# Reading a minibinder's interface with a DUF4286 protein

A phenylalanine juts from a strand of the target, a DUF4286 domain-containing protein from Bacteroidota. The starting design, a 72-residue minibinder, lays a helix against this ring and pairs its second strand with the target's backbone alongside. Every structure and effect described here is computed, and none has been measured.

Target sequence: MNKPGTNEANSSRDEEVAIIYNLTVKVDPFIADRWLQWLLEEHAPEIVKTGCFTDFKVVRLLEVDDSEGPTFAIQYHAASKADYNRYNEIYAADMRKKSFDKWGDRFLAFRSVMQVVK

Starting binder: SKMGEVTVKIDGKVFHLQVPGVPVTKEMVKAVESLVKIELKKLGVPVNDENIIKIMEAYFKVAEEVRREEKQ

Predicted starting complex, target first:
């Protein structure tokens, strides 16, 4: 019935589940080139520099309605749920404010949090 | 100006939306509808008028609430 010690060396490093923090963003076509340049050169790198994510990938969605501008998915890879939670608690609001202050309603974002399965 | 958030649940799926507190234009409505359709499809929720309207109504209700709070 008794278990051996439960706080051995692996207590701070339980099995980590990798997380993708995804933003699906529609961007005003008039500013889309400038927005993408800013995202790739400034904003996404700044988000990675928080230490919560290991990298990012940006893709453009094809075969969707582009009449109001292109749609991108920006995916930040976190090595663990704890890393994502730290980003969400400490940095996320400030980063969203920075993007809104710069672009206002000229881009629209939906967020999702996804677990890496493979 | 200010940023709001809304969470909408349909068929057990959760939609998280960033909502700017800006005046609503026809272009914004069309852009939001396009994203709603994309996200419904992504989560495997039927892309139909009922589901689209539910999310869009929640979105623009929060947009109006954020704008109203800025005037207080």
């Amino acid at each position: 019935m008794n278990k051996p010690g439960t706080n051995e060396a692996n207590s701070s490093r339980d099995e980590e589940v990798a997380i993708i923090y995804n933003l699906t963003v529609k961007v005003d076509p008039f500013i889309a080139d400038r927005w993408l340049q800013w995202l790739l050169e400034e904003h996404a790198p700044e988000i990675v520099k928080t230490g919560c994510f290991t990298d990012f990938k940006v893709v453009r969605l094809l075969e969707v309605d582009d009449s109001e501008g292109p749609t991108f998915a920006i995916q930040y890879h976190a090595a663990s749920k704890a890393d994502y939670n730290r980003y969400n608690e400490i940095y996320a609001a400030d980063m969203r404010k920075k993007s809104f202050d710069k672009w206002g309603d000229r881009f629209l974002a939906f967020r999702s949090v996804m677990q890496v399965v493979k | 100006s200010k940023m709001g958030e809304v969470t909408v649940k349909i068929d057990g799926k959760v939609f998280h939306l960033q909502v700017p507190g800006v005046p609503v234009t026809k272009e914004m409505v069309k852009a939001v509808e396009s994203l709603v359709k994309i996200e419904l499809k992504k989560l495997g929720v039927p892309v139909n008028d009922e589901n689209i309207i539910k999310i869009m109504e929640a979105y623009f209700k929060v947009a109006e609430e954020v704008r109203r709070e800025e005037k207080q």

That phenylalanine is the target's F110. Each variant mutates the running best binder, and its mutations carry forward only if the prediction improves.

## 1. P20K/S34N

Binder P20, on the second strand, rests against target F100 and D105, while S34, on the first helix, hydrogen-bonds to target K26 and the D65 backbone. Does P20K/S34N damage binding?

It does; predicted binding suffers, and the starting design stays. The variant has no reliable placement on the target, so contacts cannot tell us which mutation is responsible.

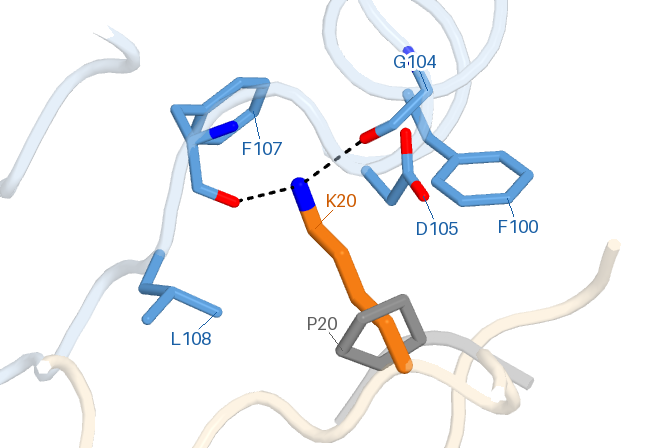
P20K near target F100, D105 and L108, with the old side chain gray, the new one orange and target residues blue. In every panel, a dashed line is a polar contact in that particular model; the text counts only contacts that most of the models share.

## 2. E39P

On the binder's first helix, E39 hydrogen-bonds to target T24 and touches F110. If we make E39P, do we lose affinity?

Yes, predicted affinity falls sharply, and no dependable bound structure emerges. Proline cannot make that side-chain bond and lacks the backbone NH a helix needs, so it probably disturbs the helix as well.

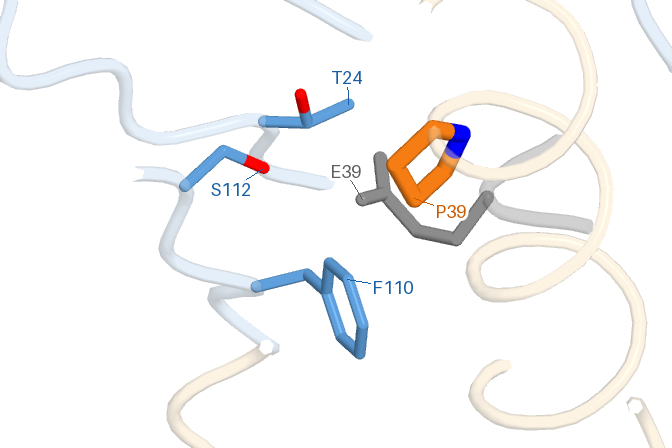
E39P beside target T24, F110 and S112.

## 3. M28R

Binder M28, early in the first helix, makes no lasting contact with the target. How would you characterise the impact of M28R on the bound state?

The modelled bound state is greatly stabilised, and this variant becomes the running best. R28 lies against target D105 and forms a salt bridge with it. Pairing a long, positive side chain with this acidic loop residue likely explains the gain, which comes even though binder E39 loses its bond to target T24.

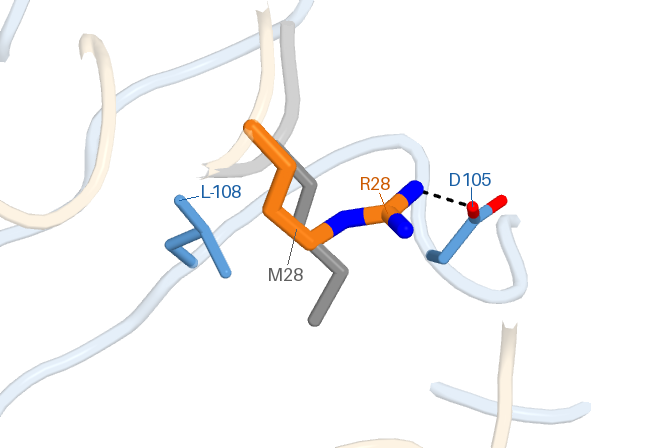
M28R beside target D105 and L108.

## 4. L35M/I38M

In the first helix, binder L35 nestles among target T24, K26, L108, A109 and F110, and binder I38 meets target V64 and T71. Would you expect L35M/I38M to damage binding?

Predicted binding suffers badly, leaving the binder's position uncertain. Flexible methionines may fill these spaces less snugly than branched side chains, though their separate effects are hidden here.

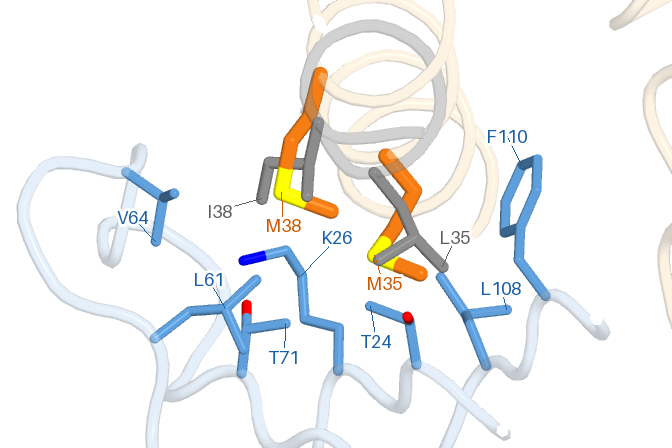
L35M/I38M among target T24, K26, V64, T71, L108 and F110.

## 5. F15R/R28Y/S34P

Binder F15, on the second strand, touches target F110; R28 pairs with target D105; and S34 bonds to the target's D65 backbone. If we make F15R/R28Y/S34P, do we lose affinity?

Yes, computed affinity drops steeply, with no trustworthy pose to inspect. A charge beside the target's ring, a lost salt bridge and a proline within the helix are all plausible causes.

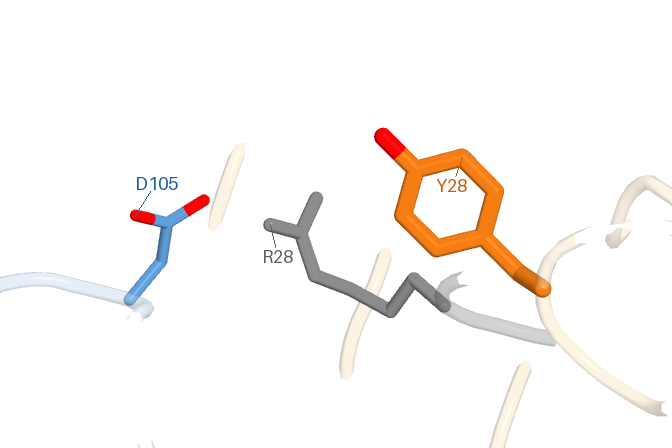
R28Y near target D105, with the variant laid onto the earlier design's pose.

## 6. K30R/L35M

On the binder's first helix, K30 forms a salt bridge with target E68, and L35 occupies the patch around target L108 and F110. What does K30R/L35M do to the bound state?

It is predicted to be destabilised. R30 still touches target E68 but without the salt bridge, while M35 trades target A109 for V25. Either the weaker charge pairing or the altered fit could be responsible.

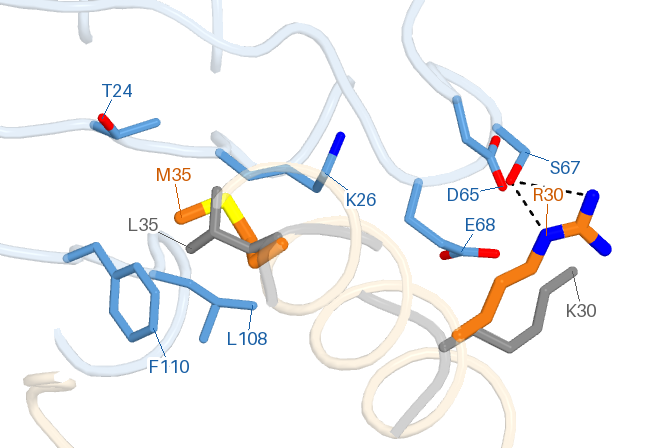
K30R/L35M with target T24, K26, E68, L108 and F110.

## 7. M3Y/F15Y/V22H

Binder M3, on the first strand, leans on target R96 and F100; F15 meets target F110; and V22, in a loop, touches target D105. Does M3Y/F15Y/V22H harm binding?

It does; predicted binding is much weaker. Y3 keeps only target F100, Y15 stays on target F110, and H22 merely grazes target D105. Binder R28 also stops packing against D105, and binder K42 loses its hydrogen bond to target S112. Together, the bulkier rings may nudge the binder out of place.

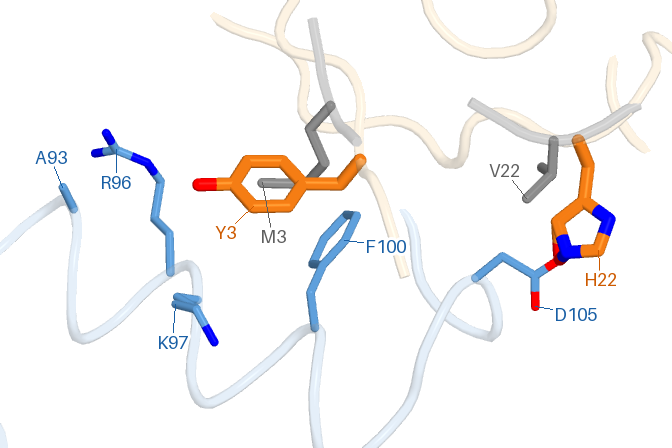
M3Y and V22H near target R96, F100 and D105.

## 8. F15Y/Q18Y

On the binder's second strand, F15 touches target F110, while Q18 rests on target R96 and pairs backbone to backbone with A109. If we make F15Y/Q18Y, do we lose affinity?

Yes, modelled affinity falls a long way. Yet Y15 keeps its contact, and Y18 adds packing on target A109 and R111 and a hydrogen bond to R111. Binder V22 lets go of target D105, but the contacts do not readily explain so large a loss.

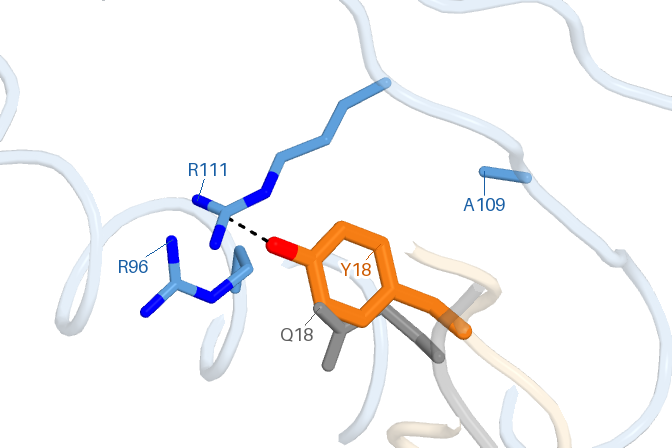
Q18Y beside target R96, A109 and R111.

## 9. R28K/L35V

Binder R28 holds target D105 by a salt bridge, and binder L35 reaches from target T24 and K26 across to L108, A109 and F110. How does R28K/L35V affect the bound state?

The computed bound state is destabilised. K28 bonds to the backbone of target D105 instead of pairing with its charge, and V35 reaches only target K26 and F110. Both substitutions look conservative, but each shortens a side chain whose reach may matter.

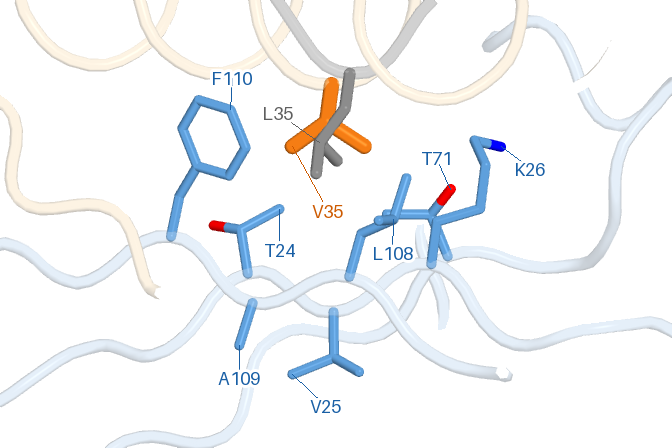
L35V among target T24, K26, L108, A109 and F110.

## 10. L35M

Binder L35 still sits against target T24, K26, L108, A109 and F110. Does L35M alone damage binding?

It does; predicted binding suffers. M35 covers a similar patch, exchanging target A109 for V25, but binder M3, P20 and R28 each lose some packing. Methionine is hydrophobic too, so leucine's branched shape is probably what suits this spot. This mutation could also account for the decline with K30R/L35M.

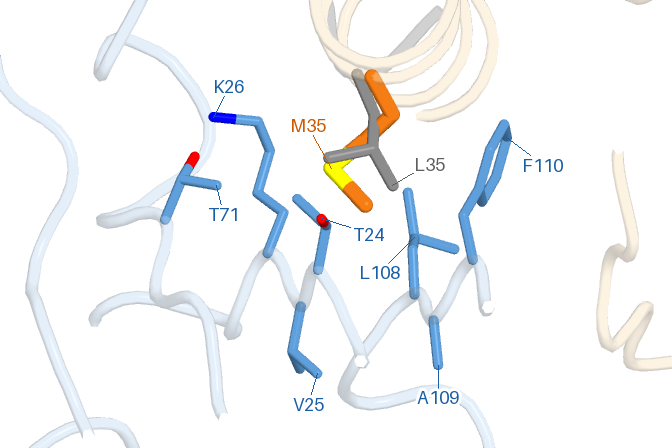
L35M among target T24, V25, K26, L108, A109 and F110.

## 11. M3L/V36S

Binder M3 contacts target R96 and F100, and V36, on the first helix, contacts target F110. If we make M3L/V36S, do we lose affinity?

No, we are predicted to gain it, and both mutations join M28R in the running best. L3 keeps target F100, while S36 hardly reaches target F110. Binder Q18 now packs against target A109 and R111 and hydrogen-bonds to R111. The paired strands may settle closer, although neither mutation can be credited alone.

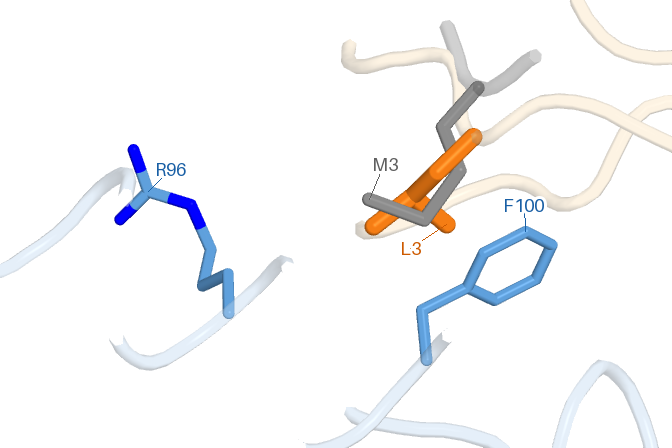
M3L beside target R96 and F100.

## 12. L17A/Q18D/K30R

On the binder's second strand, L17 touches target F110 and Q18 lies against target R96, A109 and R111. Binder K30 pairs with target E68. How would you characterise the impact of L17A/Q18D/K30R?

The modelled bound state is stabilised, making this the running best. D18 forms salt bridges with target R96 and R111 and keeps the backbone bond to A109. A17 still touches target F110, and R30 retains the bridge to target E68. A carboxylate between arginines is an appealing explanation, but the other mutations may contribute.

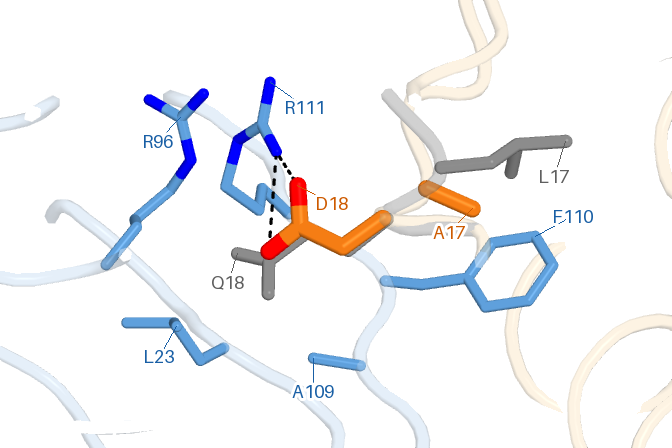
L17A and Q18D with target R96, A109, F110 and R111.

## 13. A31N/L35F/I55Y

On the binder's first helix, A31 touches target E68 and L35 meets target T24, K26, L108 and F110. Binder I55 reaches the same F110 from the second helix. Does A31N/L35F/I55Y damage binding?

It does; predicted binding suffers severely, and the binder cannot be placed with confidence. Every replacement is larger than the original, so crowding is a reasonable guess.

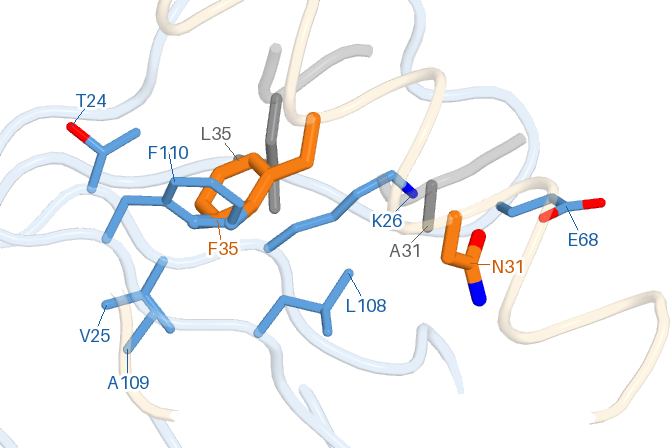
A31N and L35F near target T24, K26, E68, L108 and F110.

## 14. A17W

Binder A17 sets its methyl group against target F110. If we make A17W, do we lose affinity?

Yes, expected affinity plunges. W17 touches the ring, but binder L35 loses contact with target T24 and F110. The bulky indole probably wedges the helix away from the target's sheet.

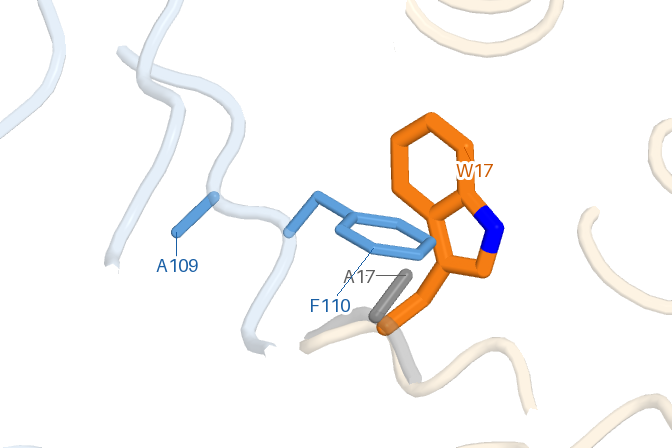
A17W beside target A109 and F110.

## 15. H16Y

Binder H16, on the second strand, lies against target R111, and their backbones hydrogen-bond. What does H16Y do to the bound state?

It is essentially unaltered in the prediction, so the running best keeps histidine. Y16 makes the same contacts, presumably because the bond belongs to the backbone and either ring can lie along an arginine.

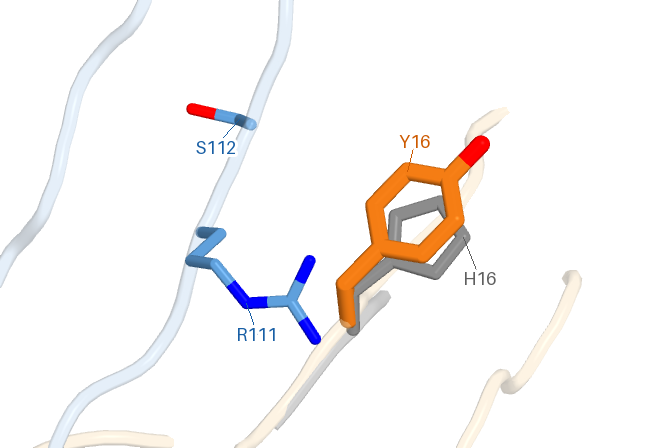
H16Y beside target R111 and S112.

## 16. A17L/P23K/E39A

Binder A17 and E39 both touch target F110, and E39 again bonds to target T24. Binder P23, in a loop, has no regular partner on the target. Does A17L/P23K/E39A damage binding?

It does; predicted binding is far weaker. L17 only brushes target A109 and F110, K23 finds no steady partner, and A39 keeps target F110 but loses T24. Binder K42 also releases target S112. Bulk at position 17 or the missing glutamate may be to blame, though earlier designs accommodate leucine there.

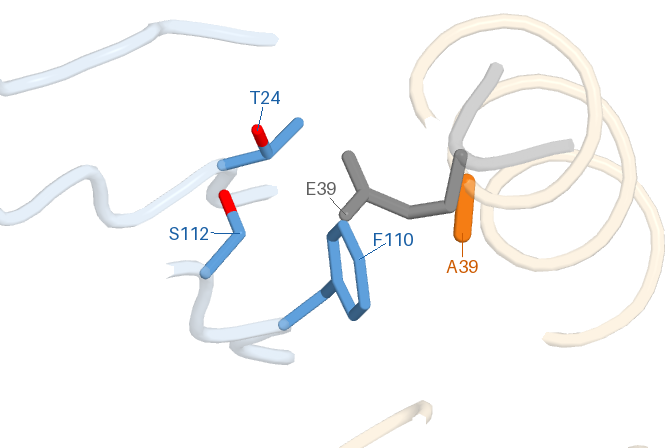
E39A beside target T24, F110 and S112.

## What this target wants from a binder

The best design overall is variant 12, which carries M3L/L17A/Q18D/M28R/K30R/V36S. Its interface is confidently modelled, and it is predicted to bind far better than the start.

Final binder: SKLGEVTVKIDGKVFHADVPGVPVTKERVRAVESLSKIELKKLGVPVNDENIIKIMEAYFKVAEEVRREEKQ

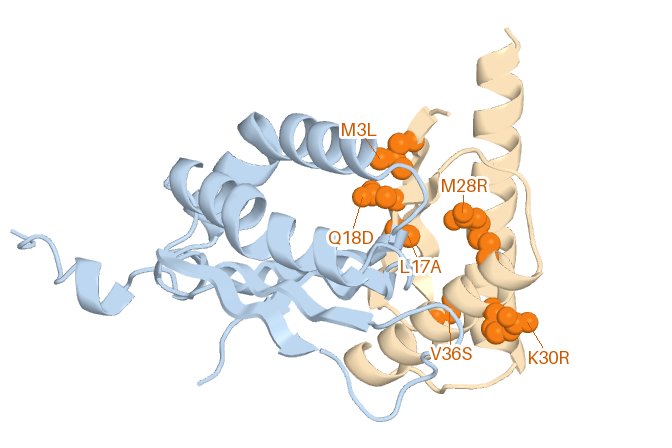
The final complex, with the target pale blue, the binder pale orange and side chains that differ from the start as orange spheres.

At the centre, the predictions favor a close hydrophobic fit around target F110 and L108. Binder position 35 prefers leucine: methionine is worse by itself, and variants containing valine or phenylalanine also lose. Alanine suffices at 17, and the best design has leucine at 3 against target F100.

Around that centre, they favor complementary charges. Arginine at binder 28, facing target D105, is the clearest single gain. Aspartate at 18, facing target R96 and R111, belongs to a combined gain, and either lysine or arginine at 30 can pair with target E68. The best design also keeps the backbone pairing at binder 16 and 18, and the hydrogen bonds from binder S34, E39 and K42.

The predictions argue against proline in the first helix and bulk at position 17. Tyrosine is tolerated at 16, but every variant that introduces an aromatic residue elsewhere fares much worse, even when it adds contacts.